Designing a small binder for HpxZ

How does a small helical protein hold on to a surface where arginines, greasy side chains and exposed loop backbone lie side by side? Any polar group it covers gives up water and needs a new partner. That is the problem posed by this site on the oxalurate catabolism protein HpxZ. All structures and binding outcomes here are computed, and none has been measured.

The target: MEINLPEVLAEVIAVFEQYEKALISNDVAVLDQLFWQSPHTIRYGATENLYGYDAIVKFRASRSAIGLDRILKNTVITTYGRDFATANTEFVRANKTGRQSQTWMRTSDGWRVVAAHVSSI

The starting binder, 89 residues long: PTARERRIMREMLAELEEIAREIAAKHRKAKGEGPFNDAEVKAILAEGRKAFAKKFDKYVRKGLTPAQVRQVMDDGQNSLLWMISPPPN

Structure prediction before any mutation:
């Protein structure tokens, strides 16, 4: 299994950056598009556990957009073969530190998040 | 800031974070499950700012400058924001 093939890594970096831009601007349409539309997709937030795409979409539609800005630190994106990746990062938001993990899979429609987790330190 | 000032600022932040936890818990109990919306977040943050302001004179008397007290109050507001609108992912 090849790790961090340059062209594959570049693809995942691009979707990760698209995701981050959408996240801090609360662009729910882009965030929903980048999540895998499946009952198997899981999003663990700092205070909520969301099982399946429909729950994730409902949550994003109702959450506040106040105070979403953050600065990423120590971002590590790793690709395994051509169709699987993890994106892990620390971040500072409102002067407090958290961390985020995302599992990305290449689907027929492009790269999609299949699992995500955020926690505070 | 001096070592003594840093200790007092940590003491103040601990008190403000306890107040923030109480405010957040009260609103969570009233709301039930689900995220707070923009109006709710704004109202809760305003409640926090008002509650924190009641501690201003206490900590100036303990030896913090007004600027240091305001800084810790901002830190308390940031903690309250995290409790009621957790980081996105």
């Amino acid at each position: 299994m090849e790790i961090n093939l340059p062209e594959v890594l570049a693809e995942v970096i691009a979707v990760f950056e698209q995701y981050e831009k959408a996240l801090i601007s609360n662009d729910v349409a882009v965030l929903d598009q980048l999540f895998w539309q499946s009952p198997h997709t899981i999003r663990y937030g700092a205070t909520e556990n969301l099982y399946g795409y429909d729950a994730i979409v409902k949550f994003r539609a109702s959450r506040s957009a106040i105070g979403l800005d953050r600065i990423l630190k120590n971002t590590v994106i790793t690709t395994y073969g051509r169709d699987f990746a993890t994106a892990n990062t620390e971040f500072v938001r409102a002067n407090k530190t958290g961390r985020q993990s995302q599992t990305w899979m290449r689907t027929s429609d492009g790269w999609r998040v299949v699992a995500a987790h955020v926690s505070s330190i | 800031p001096t070592a003594r000032e840093r200790r007092i600022m940590r003491e103040m932040l601990a008190e403000l974070e306890e107040i923030a936890r109480e405010i957040a818990a009260k609103h969570r109990k009233a709301k039930g499950e689900g995220p707070f919306n923009d109006a709710e977040v704004k109202a809760i943050l305003a409640e926090g700012r008002k509650a924190f302001a009641k501690k201003f004179d206490k900590y100036v008397r303990k030896g913090l400058t007004p600027a240091q007290v305001r800084q810790v109050m901002d830190d308390g507001q940031n903690s309250l924001l995290w409790m009621i609108s957790p980081p996105p992912n």

Mutations are always in the binder. Each variant is made from, and compared with, the best design so far, called the parent sequence.

Tighter or looser binding after D38N/P88I?

Prediction: Looser. In the parent, Asp38 in the second helix hydrogen-bonds to target Ser64 and the Ala65 backbone, while Pro88 in the tail rests against target Leu23, Leu68 and Arg93. The variant has no reliable pose, so the lost charge and the lost proline ring are both suspects.

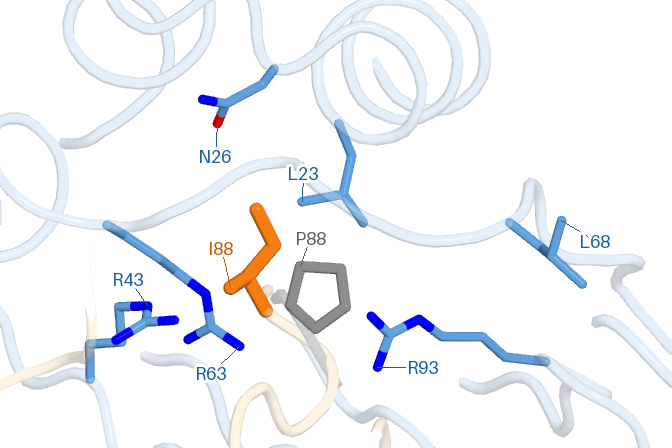
P88I near target Leu23, Leu68 and Arg93, with the old side chain gray, the new one orange and target residues blue. The close-ups each come from a single predicted structure, whose polar contacts are dashed; the text goes by what most predictions agree on, which may be fewer bonds.

Can P35L/D38L out-bind the parent sequence?

Prediction: No, it falls far short. Pro35, in a binder loop, lies against target Phe59, Ser62 and Arg63. The variant cannot be placed with confidence, but a leucine side chain has no way to make the hydrogen bonds of Asp38.

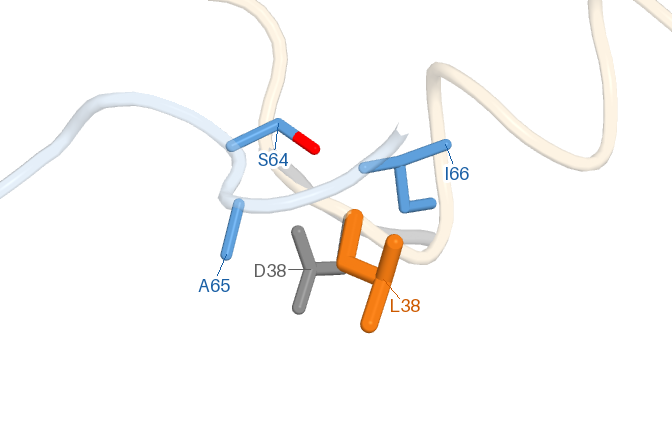
D38L laid onto the earlier pose, beside target Ser64, Ala65 and Ile66.

Is V41I/N78K affinity-enhancing, affinity-reducing or neutral?

Prediction: Affinity-reducing. Val41 sits against target Ser64 and Ile66, and Asn78 in the third helix bonds to the target's Ala94 backbone. The new pose is uncertain, though lysine may be unwelcome near target Arg93 and Lys96.

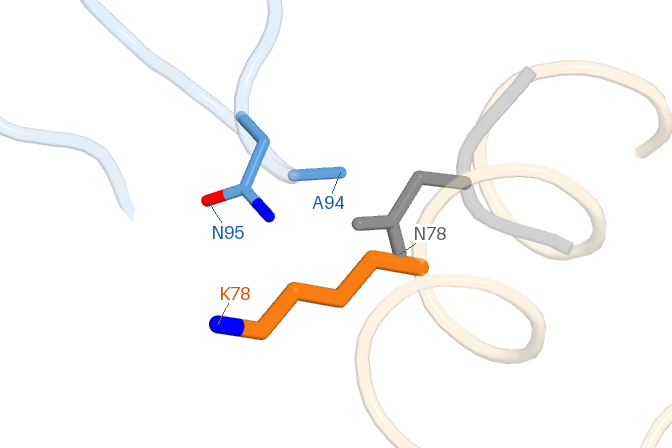
N78K beside target Ala94 and Asn95.

Does S85V/P87L tighten or loosen binding?

Prediction: Neither, really. Valine gives up Ser85's hydrogen bonds to target Arg63 and Arg93. Leu87 keeps the proline's contacts with target Ala46 and Val118, trading Phe91 for Ser119 and Ser120. Gains and losses may cancel, and the parent stays.

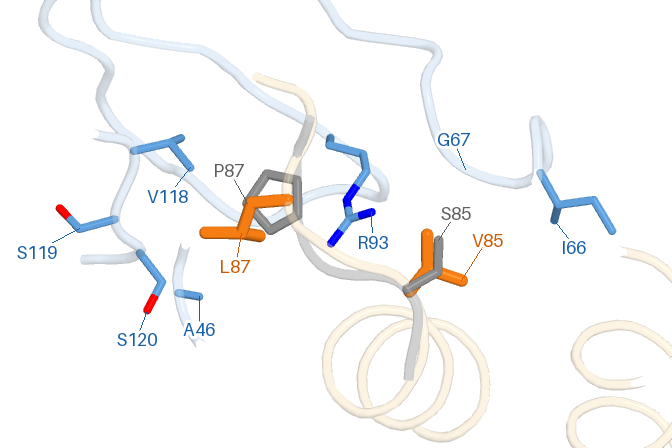
P87L and S85V among target Ala46, Ile66, Arg93, Val118 and Ser120.

Can P35L/F36W beat the parent sequence?

Prediction: No, it ties. Leu35 still covers target Phe59 and Arg63, while Trp36 only grazes the target, without Phe36's backbone bond to Ser64. Since leucine is tolerated here, D38L becomes the likelier cause of the P35L/D38L loss.

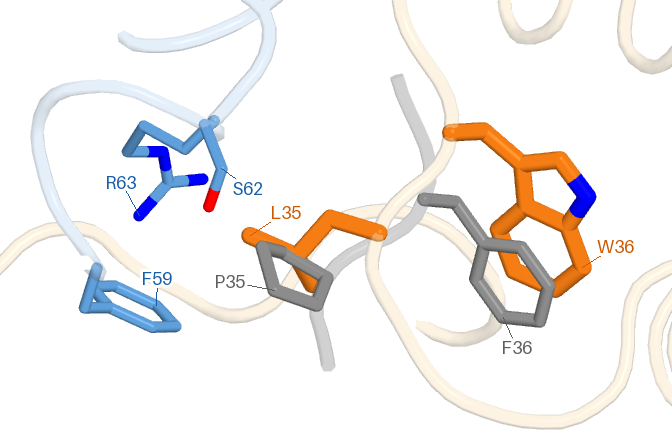
P35L and F36W near target Phe59, Ser62 and Arg63.

How should V41W/W82Q be classified?

Prediction: Strongly affinity-reducing. The parent's Trp82 spreads over target Phe91, Arg93, Lys96 and Ser120, and bonds to the Arg93 backbone. No dependable pose emerges for the variant. Glutamine probably cannot replace that broad ring, and tryptophan may also crowd position 41.

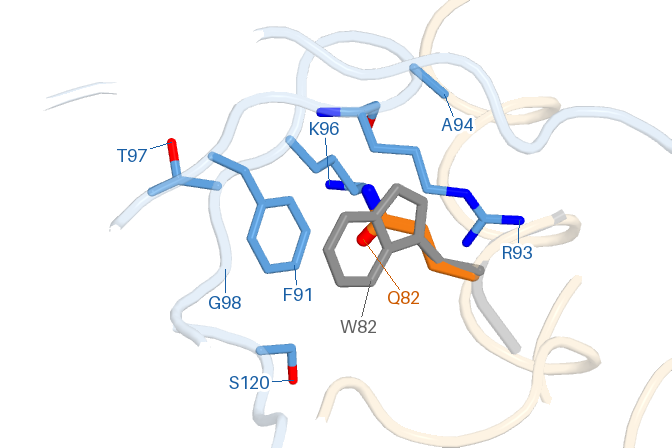
W82Q laid onto the earlier pose, near target Phe91, Arg93, Lys96 and Ser120.

Tighter or looser binding after N78D/S85N?

Prediction: Much tighter. Asn85 retains serine's bonds to target Arg63 and Arg93, and its longer amide reaches the backbone of Ser64 and Ile66. Asp78 stays against target Ala94 without the old hydrogen bond, and its charge may suit the basic surroundings. The contacts point toward Asn85, but neither mutation is tested alone. This variant becomes the parent sequence.

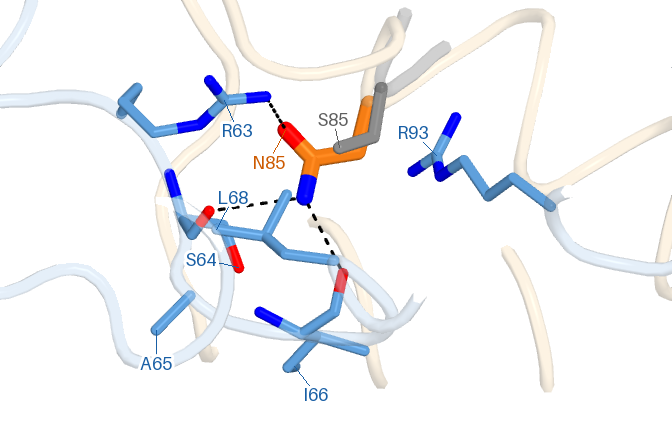
S85N among target Arg63, Ser64, Ile66 and Arg93.

Can F36W/D38E out-bind this new parent?

Prediction: No, it falls far short. Trp36 preserves the backbone bond to target Ser64. Glu38 touches Ile66 but loses aspartate's bonds to Ser64 and Ala65. The charge is unchanged, which suggests that side-chain length matters.

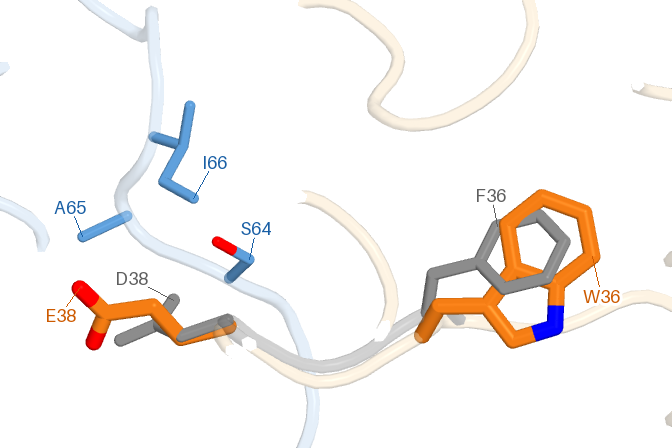
D38E and F36W beside target Ser64, Ala65 and Ile66.

Does F36L/N89D enhance affinity, reduce it or leave it alone?

Prediction: It reduces it sharply. Leu36 loses the backbone bond to target Ser64. At the binder's last position, aspartate forms salt bridges with target Arg70 and Arg93 but abandons Asn89's bonds to Arg43, Tyr44 and Arg60. The new charge pairs apparently do not cover the losses.

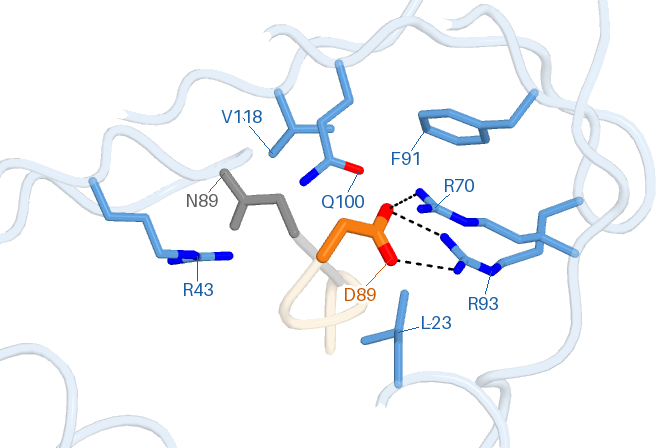
N89D among target Arg43, Arg70, Arg93 and Gln100.

Is binding tighter or looser with D75L/P88K?

Prediction: Much looser. Position 75 only brushes target Asn95, before and after. Lys88 finds hydrogen bonds to target Asn26 and Ser64, but loses the proline's backbone bond to Arg70 and brings positive charge close to Arg63, a plausible penalty.

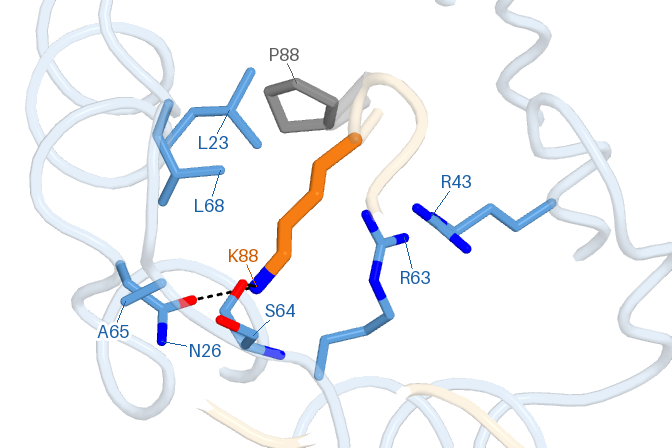
P88K near target Leu23, Asn26, Arg63 and Ser64.

Can P86Y/N89Q outdo the parent sequence?

Prediction: No, it falls well short. Tyr86 leans on target Ala46, without Pro86's backbone bond to Arg63. Gln89 still bonds to target Tyr19 and Arg43 but lets go of Tyr44 and Arg60. Neighboring Asn85 also loses its Arg63 bond, suggesting a disturbed tail.

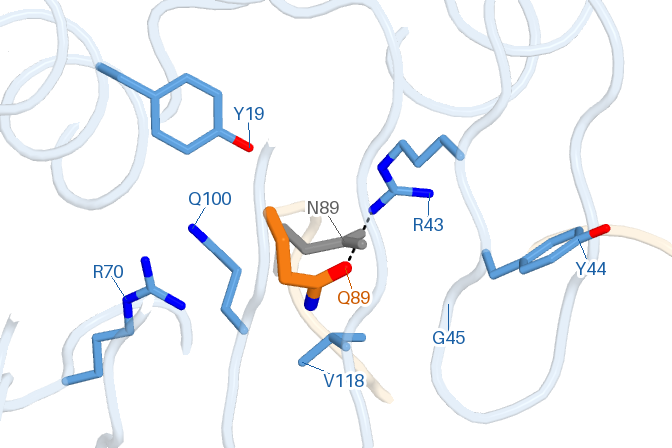
N89Q among target Tyr19, Arg43, Tyr44 and Gln100.

Is E17L/D78E enhancing, reducing or neutral for affinity?

Prediction: Strongly affinity-reducing. Leucine removes the salt bridge from Glu17, in the first helix, to target Lys96. Glu78 meets target Ala94 as aspartate does, while Trp82 loses its bond to the Arg93 backbone. The missing bridge is a reasonable suspect, though it is not isolated.

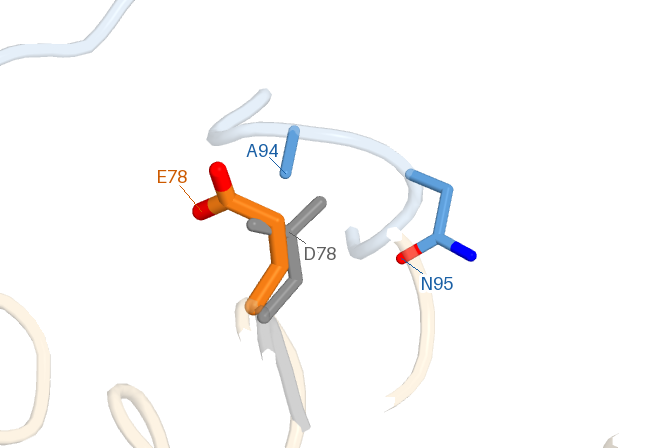
D78E beside target Ala94 and Asn95.

Tighter or looser binding after P35G/L81Y?

Prediction: Much looser. Glycine removes the ring that lies on target Phe59, and tyrosine adds bulk where Leu81 meets target Gly67. A floppier loop or crowding could be responsible, but the pose is too uncertain to tell.

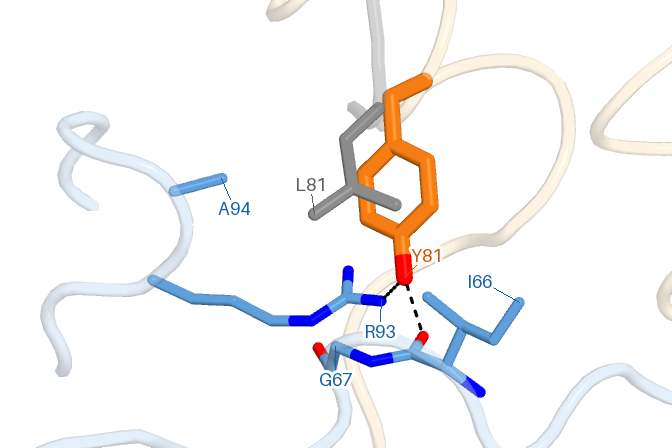
L81Y near target Ile66, Gly67 and Arg93.

Can N85Q/P88E out-bind the parent sequence?

Prediction: No, it trails badly. Gln85 keeps most of asparagine's contacts but not the bond to target Arg63. Glu88 gains salt bridges to target Arg43, Arg60 and Arg63, yet sits near Glu48, and the binder's Pro86 and Asn89 each lose a hydrogen bond. Proline's shape may matter more here than added charge.

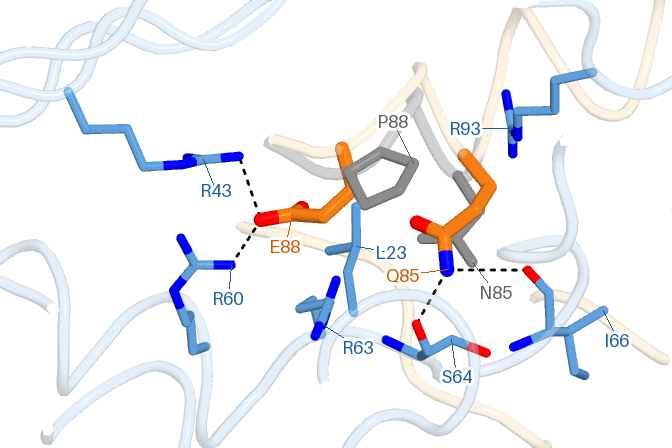
P88E and N85Q among target Arg43, Arg60, Arg63 and Ser64.

Which class fits E17D/D38Q: enhancing, reducing or neutral?

Prediction: Strongly affinity-reducing. Asp17 seems too short to reach target Lys96, and the salt bridge disappears. Gln38, like glutamate before it, touches target Ile66 without bonding to Ser64 or Ala65.

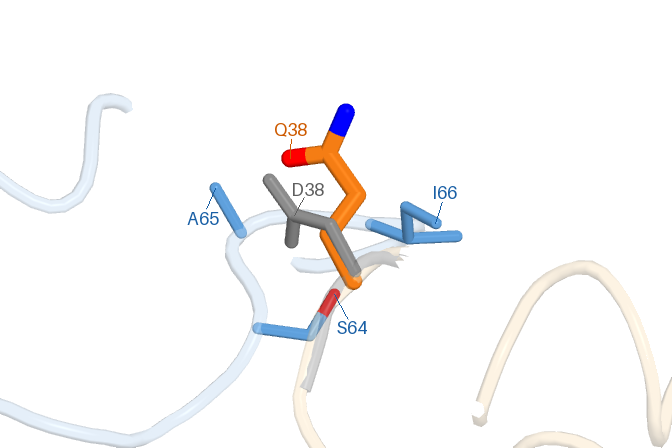
D38Q beside target Ser64, Ala65 and Ile66.

Does F36Y/N37Q make binding tighter or looser?

Prediction: Looser. Tyr36 keeps the backbone bond to target Ser64, and Gln37 bonds to the Ser62 backbone, which Asn37 only skims. Asp38 packs less closely on target Ser64, but the contacts do not clearly explain the drop.

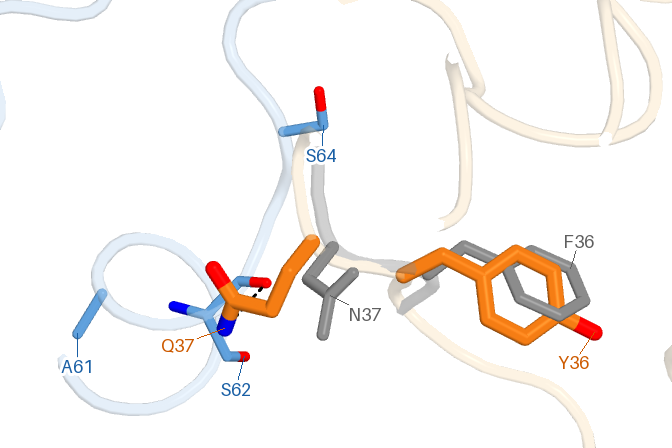
F36Y and N37Q near target Ala61, Ser62 and Ser64.

Can K42A/I84V beat the parent sequence?

Prediction: Yes, it can. Alanine largely gives up Lys42's contact with target Ile66, which the binder's Leu81 now touches, and Pro86 regains target Thr47. Position 84 has no lasting target contact either way. Shedding a positive charge or easing the packing may help, but the cause is unclear. Both mutations are carried forward.

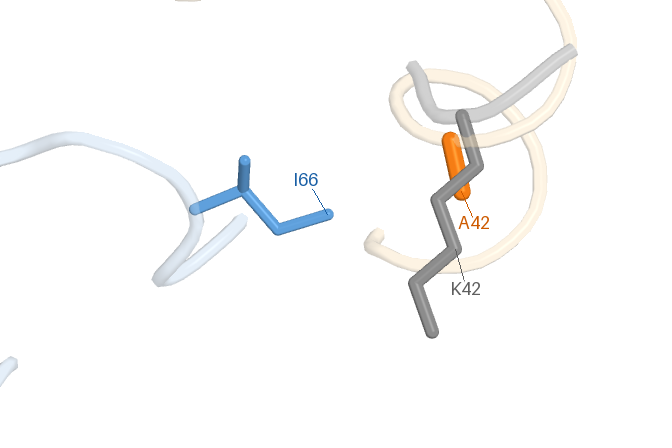
K42A beside target Ile66.

Is D78E/N89H affinity-enhancing, affinity-reducing or neutral?

Prediction: Strongly affinity-reducing. Glu78 trades aspartate's hydrogen bond to target Asn95 for a salt bridge with Arg93, while the binder's Trp82 and Asn85 lose their bonds to that arginine. His89 keeps a link to target Arg43 but leaves Tyr19, Tyr44 and Arg60. Both changes may disrupt the existing network.

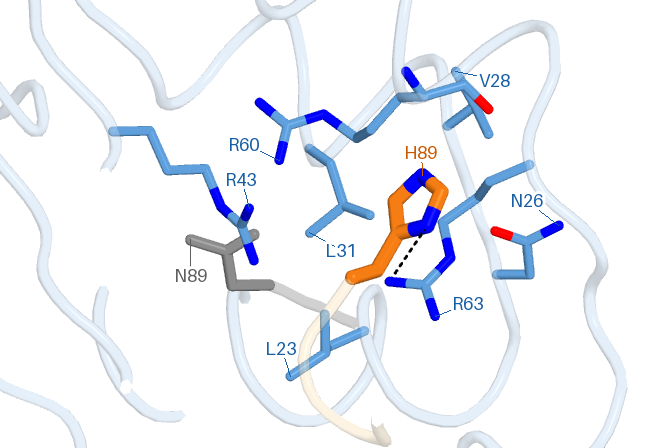
N89H with the old binder laid onto the new pose, near target Leu23, Arg43, Arg60 and Arg63.

The best design overall carries K42A/N78D/I84V/S85N. It has a confidently modelled interface and is predicted to bind far better than the start.

Its sequence: PTARERRIMREMLAELEEIAREIAAKHRKAKGEGPFNDAEVAAILAEGRKAFAKKFDKYVRKGLTPAQVRQVMDDGQDSLLWMVNPPPN

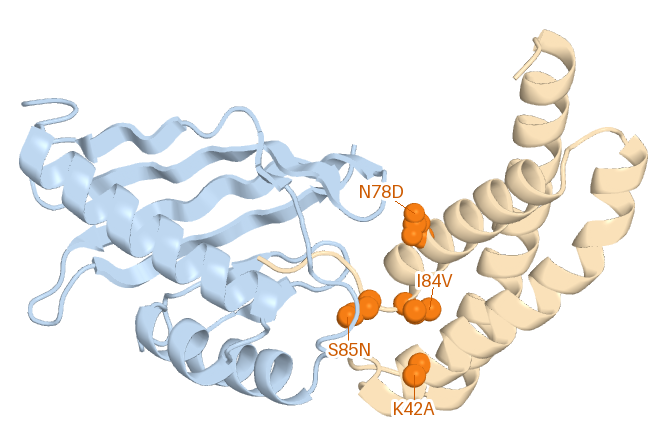
The final complex, with the target pale blue, the binder pale orange and side chains that differ from the start as orange spheres.

What does this target want from a binder? Because mutations come in pairs, each preference is an inference. The predictions favor short polar side chains along the target's loop from Arg63 to Ile66: Asp38 on the second helix and Asn85 in the tail. They favor a broad aromatic at 82 over target Phe91 and Arg93, an acid at 17 long enough to reach target Lys96, and aspartate at 78 beside target Ala94 and Asn95. Small hydrophobic side chains at 41 and 42, with Leu81, suit the area around target Ile66.

In the tail, the predictions favor prolines at 86 and 88 and a terminal Asn89 bonded to target Tyr19, Arg43, Tyr44 and Arg60. Positions 35 and 87 appear to tolerate leucine. The predictions argue against replacing Asp38 or Asn89, putting lysine at 78 or 88, and gaining salt bridges to the target's arginines at the cost of established hydrogen bonds.